Student: The target is a type II toxin-antitoxin system RelE/ParE family toxin from Sphingobacteriaceae: MAQRLIISSAAFDDFDRIIAFNNNRNHSEIYSKKIIKGLFDRFKKLAQNPRLGLRTSQANIYLLIWTDFYIYYKYTDQHSDIIIINVFHQKENI

The starting binder is a nanobody: QVQLVESGGGLVQAEGSLRLSCLVSGDAIGNGPKGWYRQAPGKQREFVARIYFLGLTFYADSVRGRFTISKDNSKKTLYLQMGSLQPEDTAVYYCRLVNGGIYWGQGTQVTVSS

Co-folded model of the target and the binder:
Amino acid sequence: MAQRLIISSAAFDDFDRIIAFNNNRNHSEIYSKKIIKGLFDRFKKLAQNPRLGLRTSQANIYLLIWTDFYIYYKYTDQHSDIIIINVFHQKENI
Amino acid sequence: QVQLVESGGGLVQAEGSLRLSCLVSGDAIGNGPKGWYRQAPGKQREFVARIYFLGLTFYADSVRGRFTISKDNSKKTLYLQMGSLQPEDTAVYYCRLVNGGIYWGQGTQVTVSS
Repeated sequence: MAQRLIISSAAFDDFDRIIAFNNNRNHSEIYSKKIIKGLFDRFKKLAQNPRLGLRTSQANIYLLIWTDFYIYYKYTDQHSDIIIINVFHQKENI
Repeated sequence: QVQLVESGGGLVQAEGSLRLSCLVSGDAIGNGPKGWYRQAPGKQREFVARIYFLGLTFYADSVRGRFTISKDNSKKTLYLQMGSLQPEDTAVYYCRLVNGGIYWGQGTQVTVSS
């Protein structure tokens, strides 16, 4: 029931970092294009079901795990918006 | 080494238009994220527009409806069409490219007089 999907500036920075890393490693943008398409498809599913993710220790912040990616987002019933906060690959802890 | 060169800036009267160009060296332009940022004197650099894979475009609220980002890979060029310019749009405009790294241009000055 989310009314709007908002992508934060931090989330765009995360997309760019993921893209740059994979394009450099693979010498190709094929995989990073698939990642971005998959992420945006998941964001559309979040707009249909905003509580699909796991609750975190921070109020109104949820975690959706998709493949090897952790999608952090904010949702409240008061505003009915999905705000994509950050996206990390699970191996970015290196 | 990826190099980005902005051009098309200048002095224009309020309500005027400008088209900025960003020429990308070699075959580095690709289909990945590209964008424009700007920095006014005494302010932090701020996002203006970006274009992503699949042609998805995003704009800052302050420019939505007035600015249009586009690209022409055959000319290795990213564009920003700026319409209905206001004095608040006065800034140095930078292009940005994401490929195997994140690359910035040197900037082009846009000055909008009242």

Where do they meet, numbering each chain sequentially?

Tutor: On a mostly helical target face, with hydrophobic Phe12, Ile19, Ile36 and Phe40 alongside charged Asp16, Glu29 and Lys33. Every structure and outcome here is computed, not measured.

Student: Does binding rise after Val98Tyr/Asn99Glu in the binder's CDR3?

Tutor: No, it is predicted to fall. Tyr98 loses valine's packing against target Ile19, and Glu99 finds no lasting partner. The binder shifts, breaking CDR1's hydrogen bonds to target Glu29.

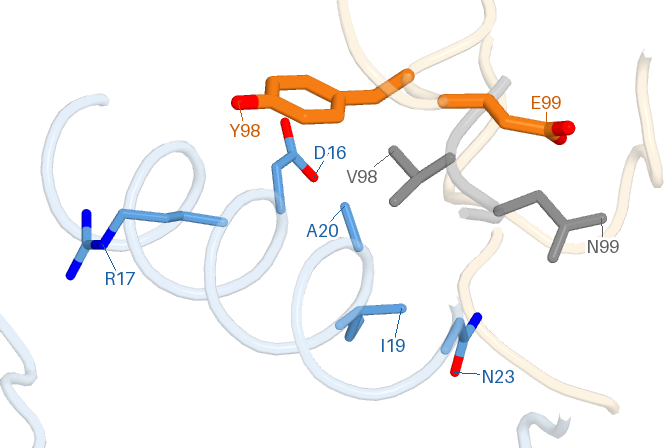
Val98Tyr/Asn99Glu near target Asp16, Ile19 and Ala20, with old side chains gray, new ones orange and target residues blue. Dashes in these pictures mark polar contacts in a single prediction; the text counts only contacts that most of the models share.

Student: What's the verdict on Leu54Arg/Arg96Met/Asn99Thr?

Tutor: Unfavourable, with far weaker predicted binding. CDR2's Leu54 originally rests against target Lys33 and Lys37, which might repel arginine, and methionine cannot keep CDR3 Arg96's salt bridge to target Asp16. With no reliable pose, these remain inferences.

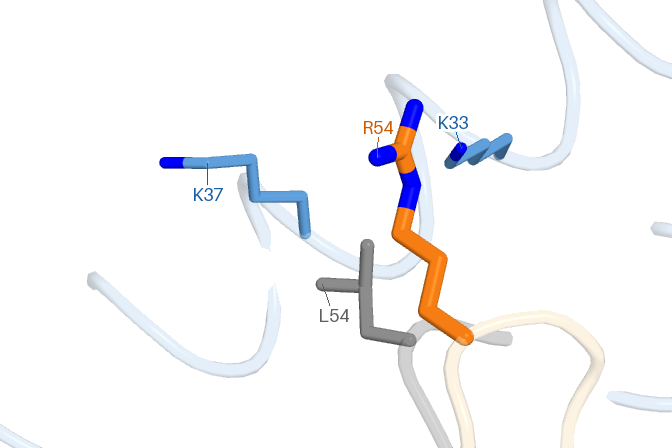
Leu54Arg, overlaid on the earlier pose, beside target Lys33 and Lys37.

Student: How does binding shift with Phe58Tyr/Gly101Arg?

Tutor: Sharply downward in the prediction, with no dependable placement. CDR2's Phe58 normally packs against target Phe12 and Phe40, where a hydroxyl may be unwelcome. CDR3's Gly101, which only grazes target Ala20, also gains bulk and charge.

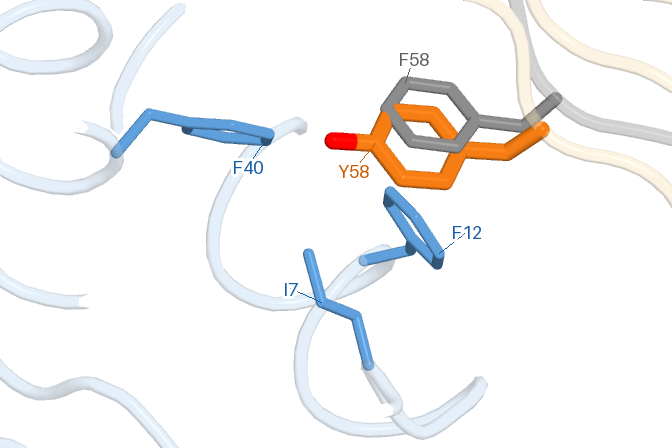
Phe58Tyr beside target Ile7, Phe12 and Phe40.

Student: What does Gly32Arg/Pro33His/Phe58Trp do to affinity?

Tutor: It greatly reduces predicted affinity, leaving the pose uncertain. In the starting CDR1, Gly32's backbone hydrogen-bonds to target Glu29 and Pro33 touches target Ile19. All three replacements are larger, so crowding is plausible.

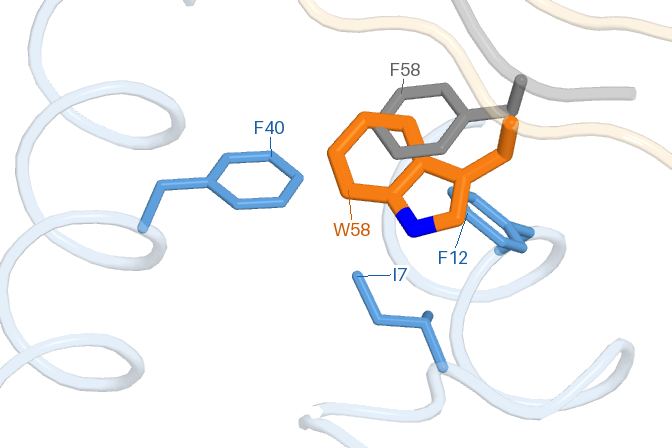
Phe58Trp beside target Ile7, Phe12 and Phe40.

Student: Does Gly30Leu/Phe58Asp/Gly100Ser improve, impair or maintain binding?

Tutor: It likely impairs it severely, and no convincing complex emerges. The binder's two glycines only skim the target, whereas Asp58 would put a charge against the target's phenylalanines, making it the natural suspect.

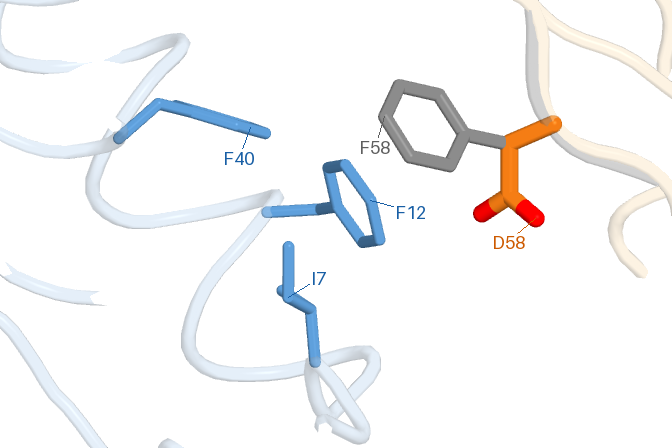
Phe58Asp, overlaid on the earlier pose, near target Ile7, Phe12 and Phe40.

Student: Does Asn31Ser/Asn99Leu/Gly100Ser give the target a stronger partner?

Tutor: Yes, a stronger predicted partner, and it becomes the running best. Ser31 keeps asparagine's hydrogen bonds to target Glu29 and adds packing on Lys33. CDR3 engages more closely: Leu99's backbone bonds to target Asn23, and Ser100 meets Asn24. Binder Tyr52 trades its contacts with target Phe15 and Asp16 for Ile36 and Phe40. No single edit can take the credit.

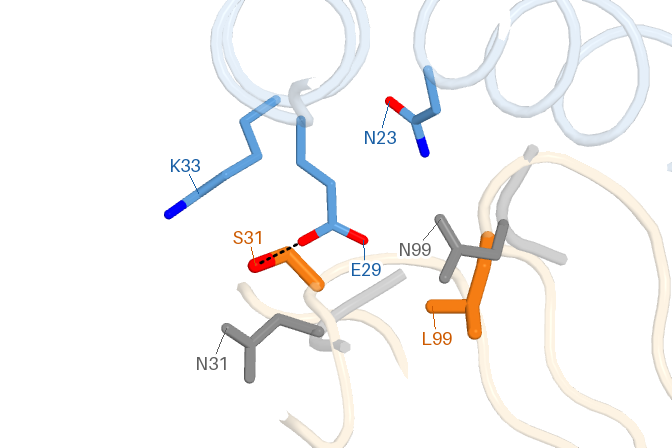
Asn31Ser/Asn99Leu near target Asn23, Glu29 and Lys33.

Student: From that design, does binding rise after Ser31Arg/Leu56Glu?

Tutor: No, it is expected to fall steeply. Arg31 touches target Glu29 but loses serine's hydrogen bonds and forms no salt bridge. In CDR2, Glu56 still lies against target Phe40, probably a poorer setting for a carboxylate than for leucine.

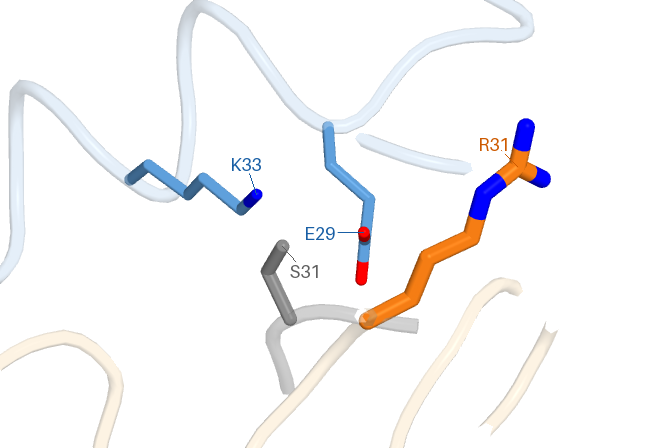
Ser31Arg beside target Glu29 and Lys33.

Student: And the verdict on Ser31Tyr/Ser100Asn?

Tutor: Neutral, with predicted binding about unchanged. Tyr31 keeps the backbone bond to target Glu29 and packs against Glu29 and Lys33, while Asn100 still meets target Asn24. Serine's hydroxyl seems dispensable, so the running best stands.

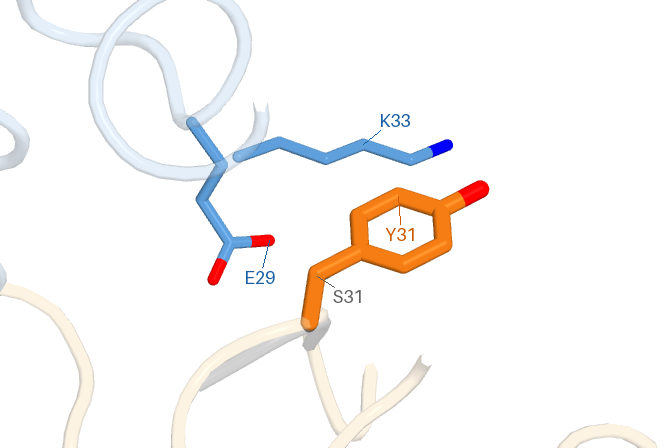
Ser31Tyr beside target Glu29 and Lys33.

Student: Which way does binding move with Gly30Asn/Gly32Val/Gly101Arg?

Tutor: Downward, as modelled. Val32 gains packing on target Glu29, but Asn30 makes no steady contact and Arg101 merely brushes target Ala20. Binder Ser31 loses its hydrogen bonds to Glu29, which may outweigh the gain.

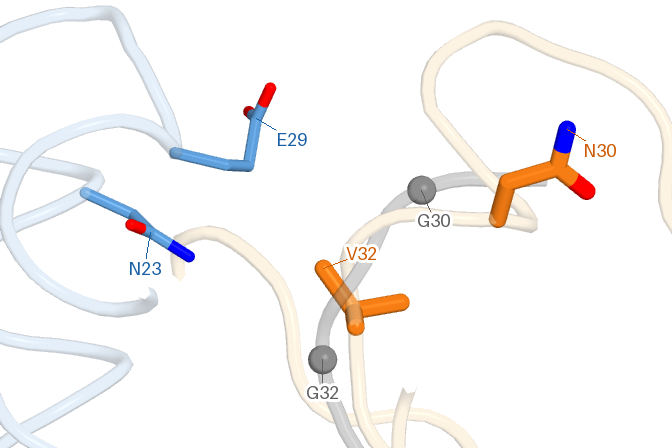
Gly32Val/Gly30Asn near target Asn23 and Glu29.

Student: What happens to affinity with Ser31Arg/Tyr52Phe/Ser100Thr?

Tutor: Predicted affinity drops. CDR2's Phe52 extends tyrosine's packing to target Phe15 and Ile19, and Thr100 adds target Asn23. But Arg31 again gives up the hydrogen bonds to target Glu29, a possible cost that extra packing doesn't repay.

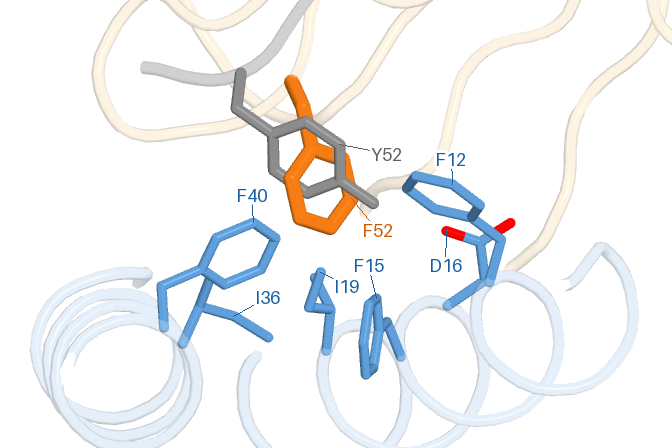
Tyr52Phe among target Phe12, Phe15, Ile19, Ile36 and Phe40.

Student: What is your estimate for Pro33Ile/Phe58Tyr/Ser100Gly?

Tutor: It likely impairs binding badly, with no trustworthy pose. The edits replace residues touching target Ile19, the Ile7/Phe12/Phe40 cluster and Asn24, respectively. Every variant altering binder Phe58 has fared this way, suggesting a close fit there, though it never changes alone.

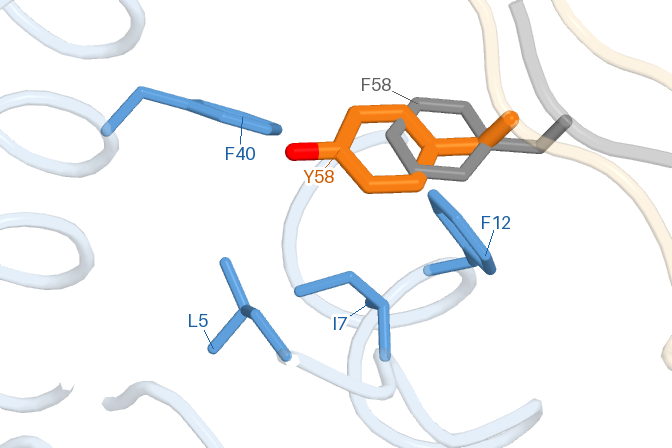
Phe58Tyr beside target Ile7, Phe12 and Phe40.

Student: Is Ser31Glu/Phe53Tyr/Leu99Ile a stronger partner than the running best?

Tutor: No, a roughly equivalent one by prediction, so it isn't kept. Glu31 retains the backbone bond to target Glu29 and forms a salt bridge with Lys33. CDR2's Tyr53 keeps phenylalanine's packing on target Lys33 and Ile36 and hydrogen-bonds to Asn23 and Glu29. Ile99 preserves the backbone bond to Asn23. The contacts don't explain the lack of gain.

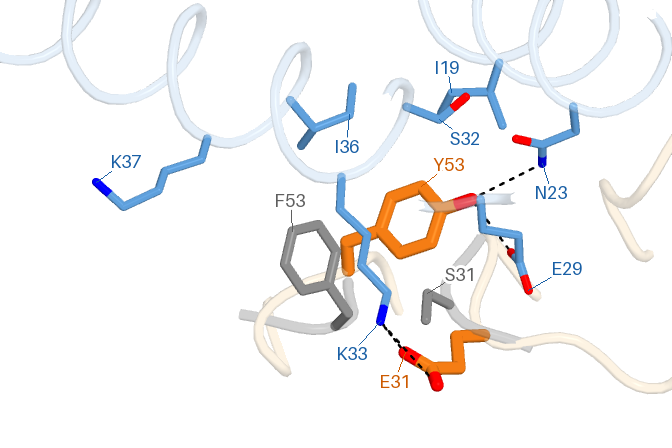
Phe53Tyr/Ser31Glu near target Asn23, Glu29, Lys33 and Ile36.

Student: Does binding rise after Ser31Asn/Pro33Phe/Phe53Asp?

Tutor: No, the computed binding stays about flat, and the running best holds. Asp53 loses target Ile36 but pairs with Lys33. Phe33 reaches beyond target Ile19 to Lys33 and Ile36, perhaps replacing the lost ring. Asn31 keeps only the backbone bond to target Glu29.

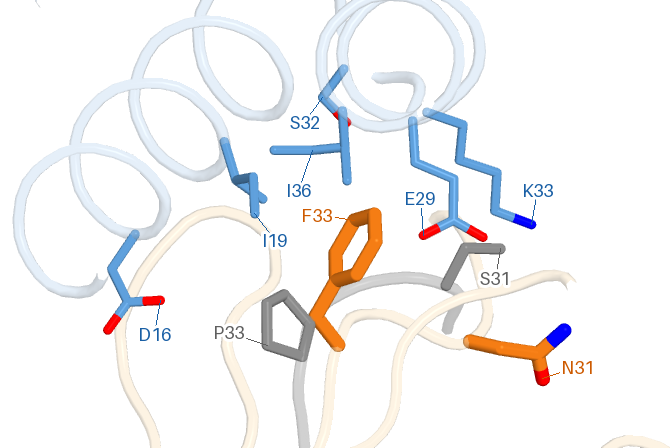
Pro33Phe/Ser31Asn near target Ile19, Glu29, Lys33 and Ile36.

Student: What's the verdict on Leu54Trp/Arg96Met/Leu99Ile?

Tutor: Neutral in the prediction, and not carried forward. Trp54 spreads from target Lys37 onto Ile36 and Phe40, and Ile99 still bonds to target Asn23. Met96 loses the salt bridge to target Asp16, but binder Arg50 takes it over, possibly compensating.

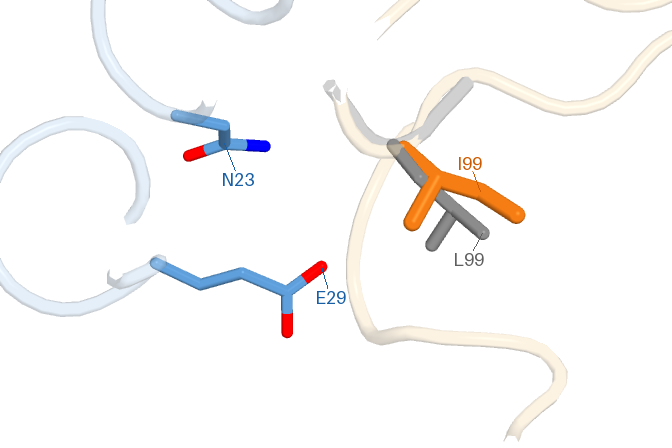
Leu99Ile near target Asn23 and Glu29.

Student: How does binding shift with Gly30Met/Arg50Lys/Gly101Asp?

Tutor: Far downward, as predicted, without a credible pose. CDR2's Arg50 packs on target Phe12, and lysine lacks its flat guanidinium group. The two binder glycines barely reach the target but may let their loops bend. The cause stays unresolved.

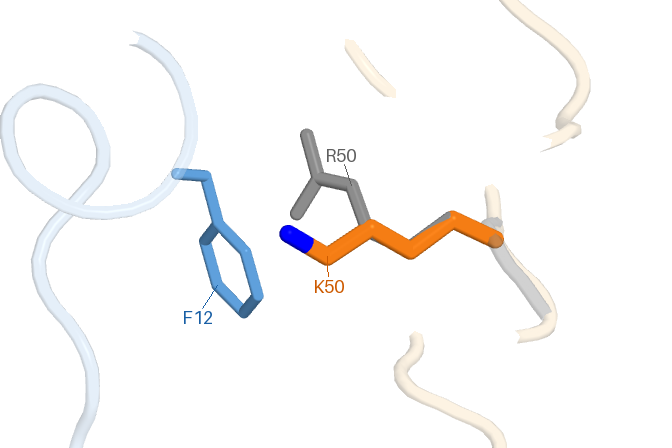
Arg50Lys, overlaid on the earlier pose, beside target Phe12.

Student: What does Gly32Val/Pro33Thr do to affinity?

Tutor: It raises predicted affinity, making this the running best. Where glycine only grazed target Glu29, Val32 bonds to it through the backbone and packs against target Ile19, Glu29, Ser32 and Ile36. Thr33 largely gives up proline's contact with Ile19. Binder Gly30 gains a backbone bond to target Lys33, while Ser31 loses its Lys33 packing and side-chain bond to Glu29. Val32 appeared earlier in a weaker variant, so its fit probably depends on its neighbours.

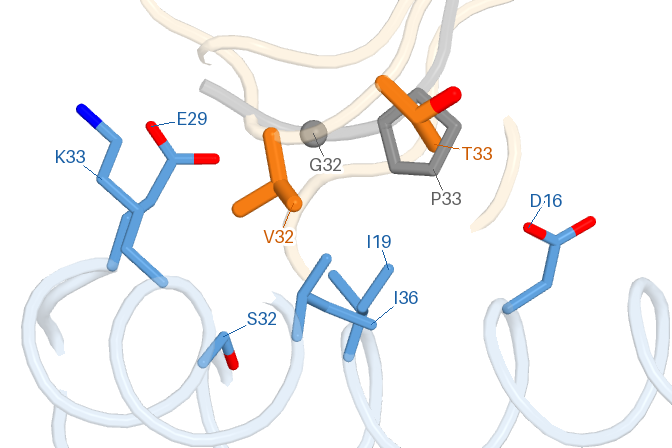
Gly32Val/Pro33Thr near target Ile19, Glu29, Ser32 and Ile36.

Student: Which design is best overall?

Tutor: That one, carrying Asn31Ser/Gly32Val/Pro33Thr/Asn99Leu/Gly100Ser, with a confidently modelled interface and far better predicted binding than the start: QVQLVESGGGLVQAEGSLRLSCLVSGDAIGSVTKGWYRQAPGKQREFVARIYFLGLTFYADSVRGRFTISKDNSKKTLYLQMGSLQPEDTAVYYCRLVLSGIYWGQGTQVTVSS

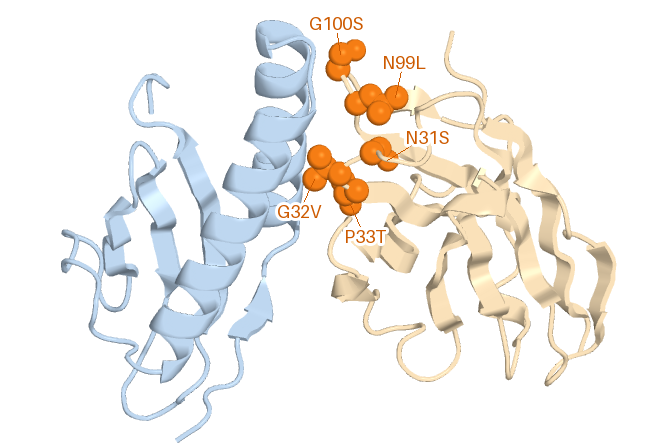
The final complex, with the target pale blue, the binder pale orange and changed side chains as orange spheres.

Student: So what does this target want from a binder?

Tutor: The predictions favor a largely hydrophobic CDR2, with Arg50, Tyr52, Leu56 and especially Phe58 covering the target's Phe12/Phe40 patch. In CDR1, they favor Val32, paired with Thr33, against target Ile19 and Ile36, plus backbone hydrogen bonds to target Glu29 and Lys33. In CDR3, they favor compact Val98 at target Ile19, leucine or isoleucine at 99 with its backbone bonded to Asn23, a small polar residue at 100, and an arginine within reach of target Asp16.

Binder positions 31, 53 and 54 accept some variety. Judging from combined edits, avoid replacing Phe58, putting arginine at 31, placing acids against the aromatic patch, or enlarging Gly30 and Gly101.